Side-chain changes in a nanobody against an RsmD-family RNA methyltransferase

The target was an RsmD-family RNA methyltransferase from Bifidobacteriaceae.

Target sequence: MRIIAGRFKGVPLTTPRSGTRPTTDRTKEAIFSRLDARQRVDGARVLDLYAGTGALGFEALSRGAQSCVFVEYSAPAAKLIAQTATALKAQRAWEPSMSVHVVKAKAERYVEKMAGHHEDGLFDLVLIDPPYAVTTDDCNALLERLVSGELVHTPQAGHDEDRQDEASHDGPEQYGPLPLIMLERSTRSKAPTAPTGWTLADRRDYGETAVFYFSPDCSPAQA

Starting nanobody, numbered sequentially along the chain: EVQLVESGGGVVQPGGSLRLSCAASGFTYIPGGMYWYRQAAGIERELIANITSRGFARYVDSVKGRFTISRDNSENTMYLQMNSLRAEDTGLYYCAAPDLGSRGPGGRRKIYWGQGTLVTVSS

Predicted structure:
Amino acid sequence: MRIIAGRFKGVPLTTPRSGTRPTTDRTKEAIFSRLDARQRVDGARVLDLYAGTGALGFEALSRGAQSCVFVEYSAPAAKLIAQTATALKAQRAWEPSMSVHVVKAKAERYVEKMAGHHEDGLFDLVLIDPPYAVTTDDCNALLERLVSGELVHTPQAGHDEDRQDEASHDGPEQYGPLPLIMLERSTRSKAPTAPTGWTLADRRDYGETAVFYFSPDCSPAQA
Amino acid sequence: EVQLVESGGGVVQPGGSLRLSCAASGFTYIPGGMYWYRQAAGIERELIANITSRGFARYVDSVKGRFTISRDNSENTMYLQMNSLRAEDTGLYYCAAPDLGSRGPGGRRKIYWGQGTLVTVSS
Repeated sequence: MRIIAGRFKGVPLTTPRSGTRPTTDRTKEAIFSRLDARQRVDGARVLDLYAGTGALGFEALSRGAQSCVFVEYSAPAAKLIAQTATALKAQRAWEPSMSVHVVKAKAERYVEKMAGHHEDGLFDLVLIDPPYAVTTDDCNALLERLVSGELVHTPQAGHDEDRQDEASHDGPEQYGPLPLIMLERSTRSKAPTAPTGWTLADRRDYGETAVFYFSPDCSPAQA
Repeated sequence: EVQLVESGGGVVQPGGSLRLSCAASGFTYIPGGMYWYRQAAGIERELIANITSRGFARYVDSVKGRFTISRDNSENTMYLQMNSLRAEDTGLYYCAAPDLGSRGPGGRRKIYWGQGTLVTVSS
């Protein structure tokens, strides 16, 4: 498996041998083409929960993300993520403003540990690809804690001057979009529920994989 | 104040070429990446190419081999050379430059956008 596009295109992702494959690259390309079109990746503070090989987080870094925190419970997998990160830091394309952190932890424990008062949030883009053993109820609890723990910023009604869930190019001052949470599930799983103050902005199916996009529930994006 | 201004759009026949420019003002230099997006009518805006401050270029598959992005940091200008143009390349072309050093309300990144330059490929 390799990084598909961007400044680290073609760098191999160190993975355990064997297993299934190829449709992950096509699904990843579809996901990131959509994220790029909406300015979700460039300059983003990324959180990759259930990181596995780090495929999602490294793709984000390759496409312009400023930072990524990889959370992975498996010690062997976390070590392989760290090795990949070291290899990327040695590349000429690595910029000094970039950062990577690899955290060996359960996703739920990391989110609980980081929960607090974070006026600007900690992350702009959260990528979640849990194993099958994680139920929809578990996903809903995780989504709720990401928001209630202010790992992602939720604007309050009537307080944020620039309340948009997508980037705008019509104004003299422009800000990137509000945070986005992406969750991958089986199409056969019960659909997840948006956390308090957020909404399901979109769902895209790629074969047996459903991809859910959650964003803050605020004024509609300008047309 | 920061502004990005695109130029070089126009009408061309299939197989033709255009060179787009994106000039930045209000910067001494742009320290981060610069980006080209396009938007066809009724379609979501698409990133098509970007270039890092160190000159590393990236392209989406639909333009690889036909488009070349470059930048001149001394002039704060980015270029897009478009060759072998096709009807599906028709659209409004925007440049963008995210601000790496500051964040707005709610931790949002600042993004500087141009107003776009129209490219029409028609026979």

All structures and binding effects here were computed by a model, and experiments might show something different.

The first variant carried R54Y and R58E in the binder's CDR2, and predicted affinity increased. R54 had hydrogen-bonded to the backbone of target R92 and W94, whereas Y54 lay against target G6, R7 and R63. R58E removed a positive charge near target R63, but turned a salt bridge with target D36 into a pairing of like charges. The pose shifted, and binder G33, S53 and G106 gained hydrogen bonds to target D42, R7 and D120, respectively. Neither change could be credited alone, and both entered the baseline, the best design so far.

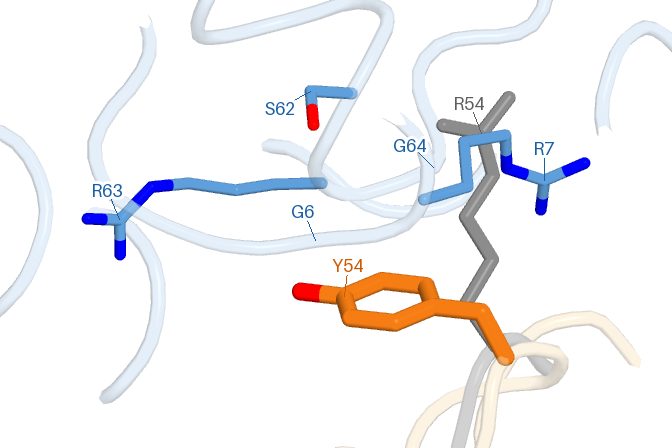
R54Y near target G6, R7 and R63, with the old binder laid onto the new pose, the old side chain gray, the new one orange and target residues blue. In every panel, a dashed line is a polar contact in that particular model; the text goes by what most predictions agree on, which may be fewer bonds.

R109S, in CDR3, left predicted affinity about the same. Serine kept the backbone-to-backbone hydrogen bond that arginine had made with target G176, which suggested that the main chain mattered more than the side chain here. The baseline retained R109.

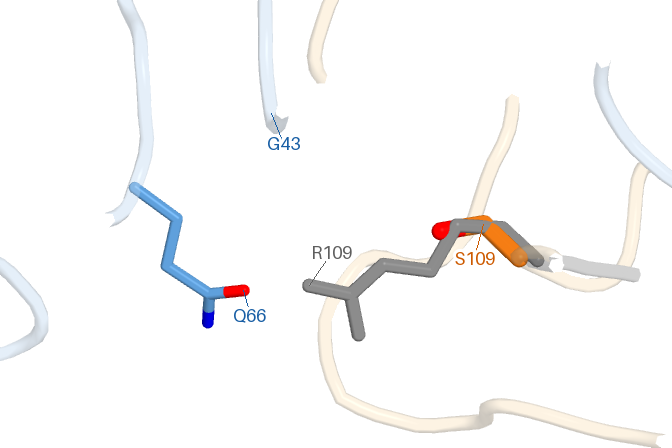
R109S beside target G43 and Q66.

A variant combining Y35I in CDR1, S53I and Y54Q in CDR2, and R109P in CDR3 scored far below the baseline. Lacking a hydroxyl, I53 lost serine's hydrogen bond to target R7 and rested against target D42. Q54 touched target R7 but no longer G6 or R63, while binder positions 35 and 109 kept their contacts. The CDR2 losses were a plausible cause, though not an isolated one.

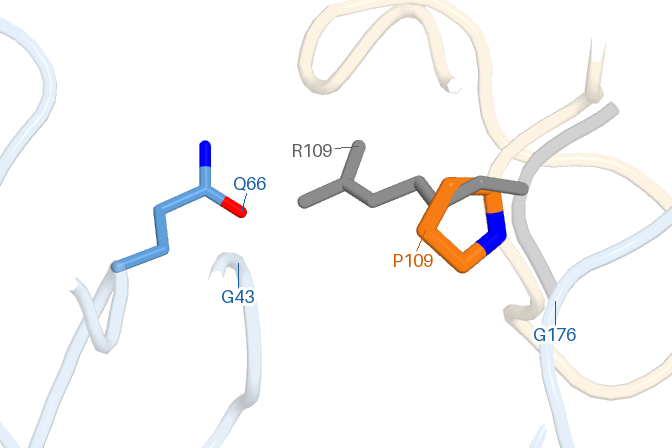
R109P with target G43, Q66 and G176.

G33H in CDR1, together with G106R, G107N and R109P in CDR3, was predicted to weaken binding. R106 kept its backbone hydrogen bond to target D120 and added salt bridges to target D120 and D162. However, the backbone bonds from binder position 33 to target D42 and from 107 to target D120 disappeared. New side-chain contacts may not have repaid the loss of those made by the glycines.

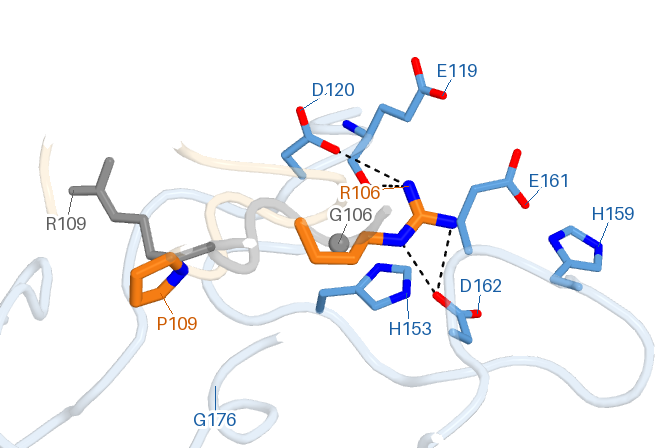
G106R and R109P among target E119, D120, H153, D162 and G176.

G106P alone, in CDR3, had a strongly negative predicted effect. Glycine had hydrogen-bonded through its backbone to target D120, and with proline the model could not place the binder reliably. Proline has no amide hydrogen to donate and restricts backbone angles, either of which could have disrupted this part of the loop.

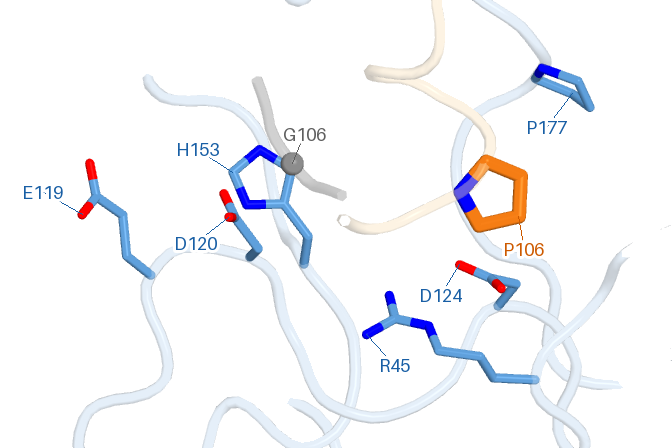
G106P near target E119, D120 and H153, with the variant laid onto the earlier design's pose.

With R103Y, also in CDR3, predicted affinity decreased. Arginine had formed a salt bridge with target D124 and a hydrogen bond with target Q66, while tyrosine only grazed target R45 and Q66. The positive charge seemed worth keeping, even so close to the like charge of target R45.

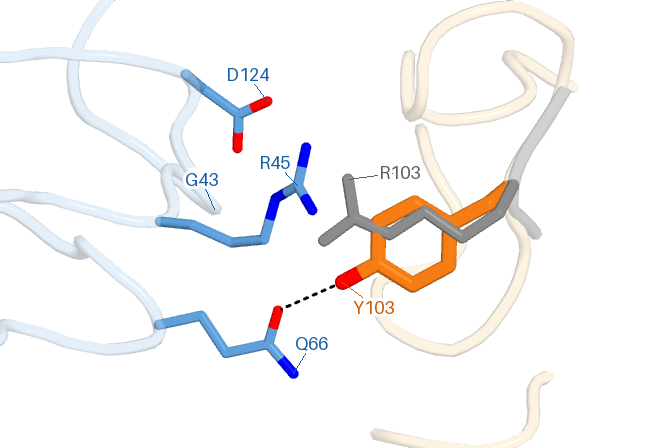
R103Y with target G43, R45, Q66 and D124.

The CDR3 change R108P made the nanobody much less likely to bind, by the model. Arginine had stretched along target Y175, G176, P177 and L178 and hydrogen-bonded to the backbone of target E161. No dependable pose emerged for the variant. Proline probably lacked the reach to cover that surface, and may also have bent the loop.

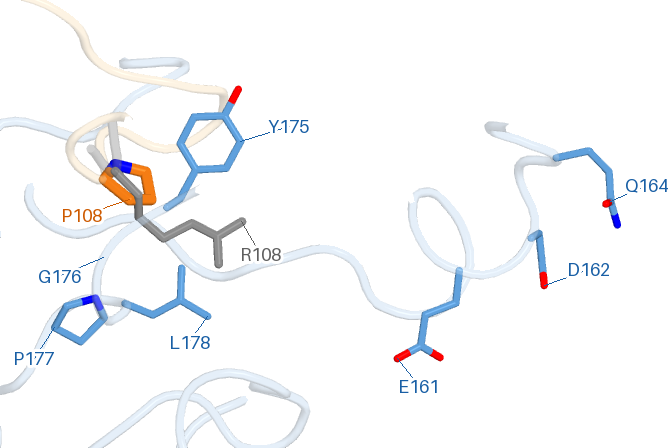
R108P beside target E161 and the Y175 to L178 stretch.

Y35N in CDR1 came with G106M, R108F and R109G in CDR3, and predicted affinity fell sharply. In a shifted pose, N35 kept little of tyrosine's contact with target Q39, and M106 lost the backbone bond to target D120. F108 left target Y175 and L178 for G43, A44 and D124, while G109 still bonded to target G176. The result fitted the sensitivity of binder positions 106 and 108 without singling out either.

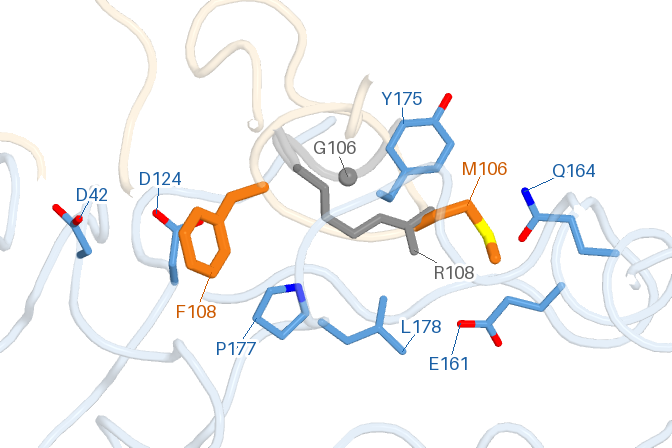
R108F and G106M with target D124, Y175, P177 and L178.

G104F, in CDR3, scored below the baseline. Glycine had only brushed target D120 and Y175. Phenylalanine settled against target Y175, but binder P105 and K110 lost their own contacts with that ring, so the added bulk appeared to displace useful packing.

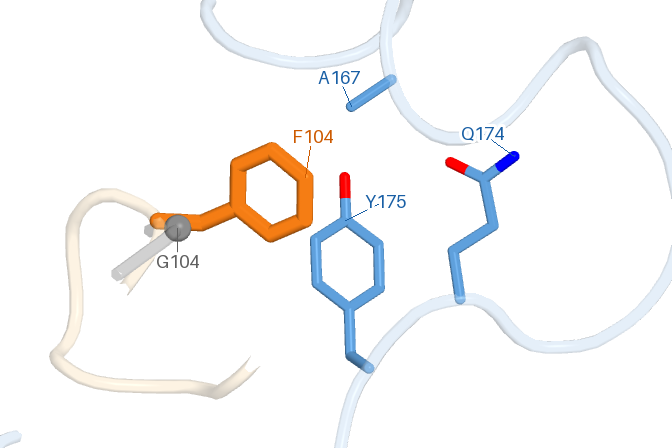
G104F next to target A167, Q174 and Y175.

The combination of G32H in CDR1, Y54L in CDR2, and P105H and G106L in CDR3 was predicted to weaken binding greatly. In the baseline, G32 had scarcely met target D42, but Y54 had covered target G6, R7 and R63, P105 had rested on target E161 and Y175, and G106 had bonded to target D120. The variant's placement was too uncertain to show which change mattered.

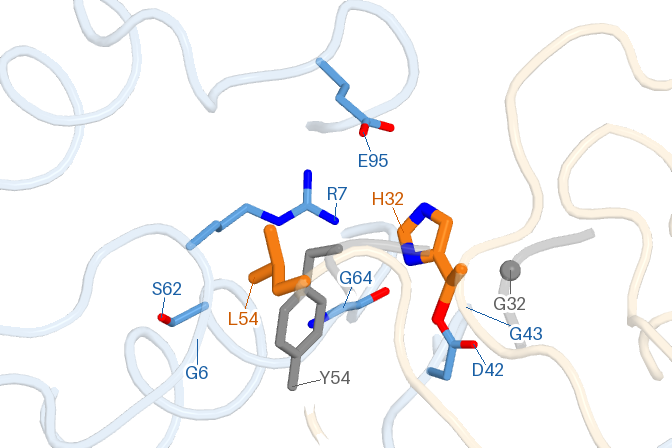
Y54L and G32H near target G6, R7, D42 and E95.

I30R in CDR1, S53T and Y54V in CDR2, and K110P in CDR3 together had a positive predicted effect. I30 had made no lasting contact, whereas R30 formed a salt bridge with target E95, despite lying near target R7. T53 exchanged serine's bond to target R7 for backbone and side-chain hydrogen bonds to target D42. V54 still touched target R7 and R63, and P110 stayed on target Y175. Binder Y29 and N50 also gained hydrogen bonds, to target E95 and Q39. This wider polar network may have explained the gain, and all four changes joined the baseline.

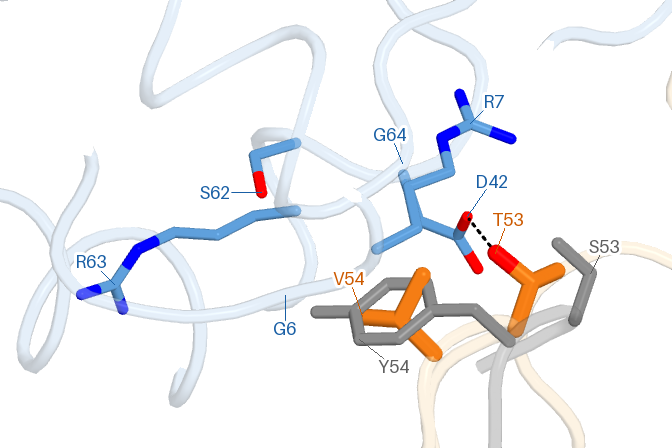
Y54V and S53T with target R7, D42 and R63.

E58H, in CDR2, scored far above that baseline. Glutamate had touched target A37, and histidine lay against both D36 and A37 of the same helix. The likely benefit was that a ring able to pack there replaced a negative charge near an aspartate. Because it came alone, this change could be credited with the gain, and it was carried forward.

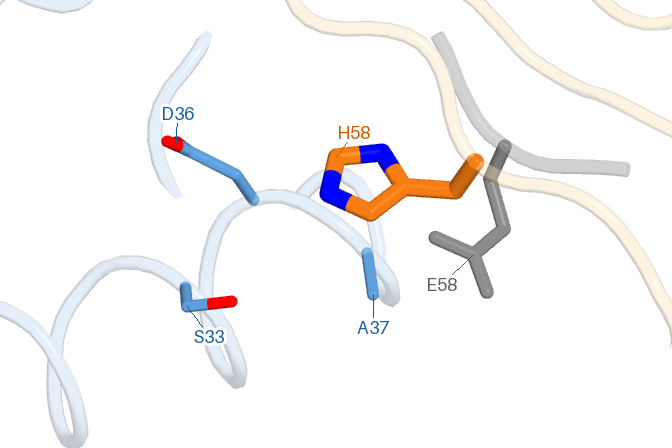
E58H beside target S33, D36 and A37.

With V54G in CDR2 and P105Y, G106P and G107S in CDR3, predicted affinity decreased steeply. V54 had contacted target R7 and R63, P105 had contacted target E161 and Y175, and both glycines had bonded to target D120. The model found no convincing arrangement for the variant. G106P might have been enough, given its earlier effect alone.

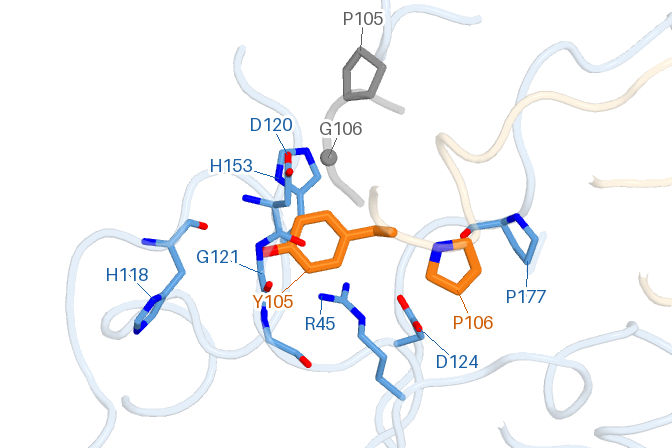
P105Y and G106P near target D120, D124 and H153, with the variant laid onto the earlier design's pose.

Shortening a CDR3 side chain through I111V was predicted to weaken binding. Isoleucine had lain along target Q174, Y175 and G176, its backbone hydrogen-bonded to that of Q174. The variant took a different pose, in which valine made no consistent contact. The extra carbon may have helped hold the two backbones together.

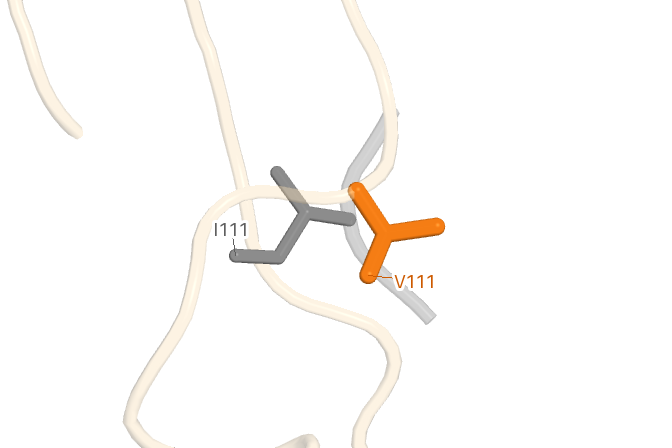
I111V, with the old binder laid onto the new pose and no target residue close enough to be drawn.

R108P, repeated on the updated baseline, again had a strongly negative predicted effect. Here arginine had lain against target Y175 and L178 and bonded to the backbone of target G176. Proline merely skimmed target D42, G43 and P177. The pose shifted and binder Y29, R103 and P105 lost contacts too, suggesting that R108 helped position the wider interface.

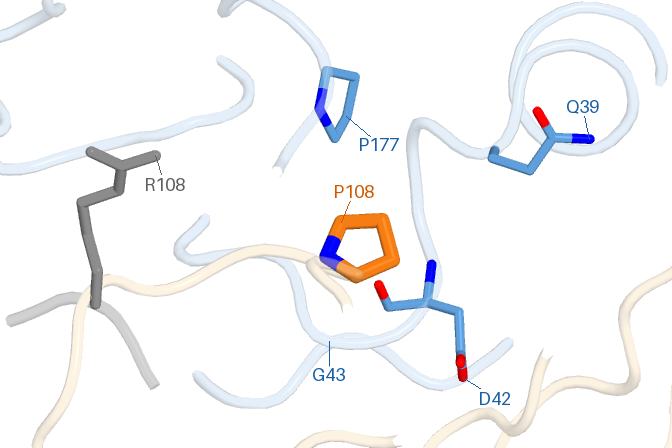
R108P near target D42, G43 and P177, with the old binder laid onto the new pose.

R30Q in CDR1, with G106I, G107F and R109Q in CDR3, made binding less likely, by the model. Q30 still touched target E95 but could not form the salt bridge. The pose shifted and both backbone bonds to target D120 were lost, although F107 lay against target D120 and H153. Q109 gave up the hydrogen bonds that arginine made in this baseline to target G43, Q66 and G176. Any of these losses could have contributed.

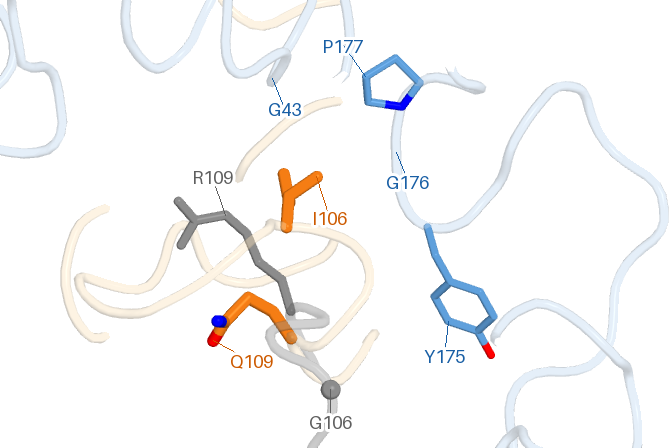
G106I and R109Q near target G43, Y175, G176 and P177, with the old binder laid onto the new pose.

The best design overall was the baseline established by E58H. It differed from the start by I30R, S53T, R54V, R58H and K110P, scored far above it, and had a confidently predicted interface.

Its sequence: EVQLVESGGGVVQPGGSLRLSCAASGFTYRPGGMYWYRQAAGIERELIANITTVGFAHYVDSVKGRFTISRDNSENTMYLQMNSLRAEDTGLYYCAAPDLGSRGPGGRRPIYWGQGTLVTVSS

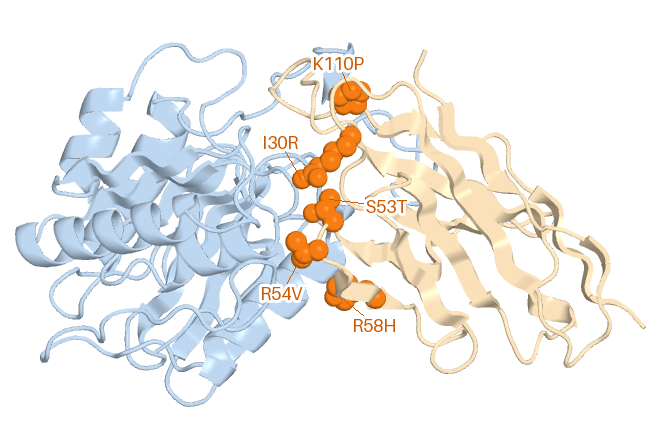
The whole final complex, with the target pale blue, the binder pale orange and side chains that differ from the start as orange spheres.

The predictions favored a CDR3 that followed the target's Q174 to L178 loop, with a long arginine at binder position 108 and isoleucine over valine at 111. They also favored arginine at 103, paired with target D124, glycine at 104, and glycines at 106 and 107 offering their backbones to target D120, although 107 was never changed alone. Binder position 109 tolerated serine in an earlier baseline, with its backbone bond intact.

In CDR2, the clearest predicted preference was for histidine over glutamate at 58, facing target D36 and A37. Threonine at 53 bonding to target D42, valine at 54 against target R7 and R63, CDR1 arginine at 30 pairing with target E95, and CDR3 proline at 110 on target Y175 were supported only as a group. The predictions argued against proline at binder positions 106 and 108, an aromatic ring at 103 or 104, and an acidic side chain beside target D36.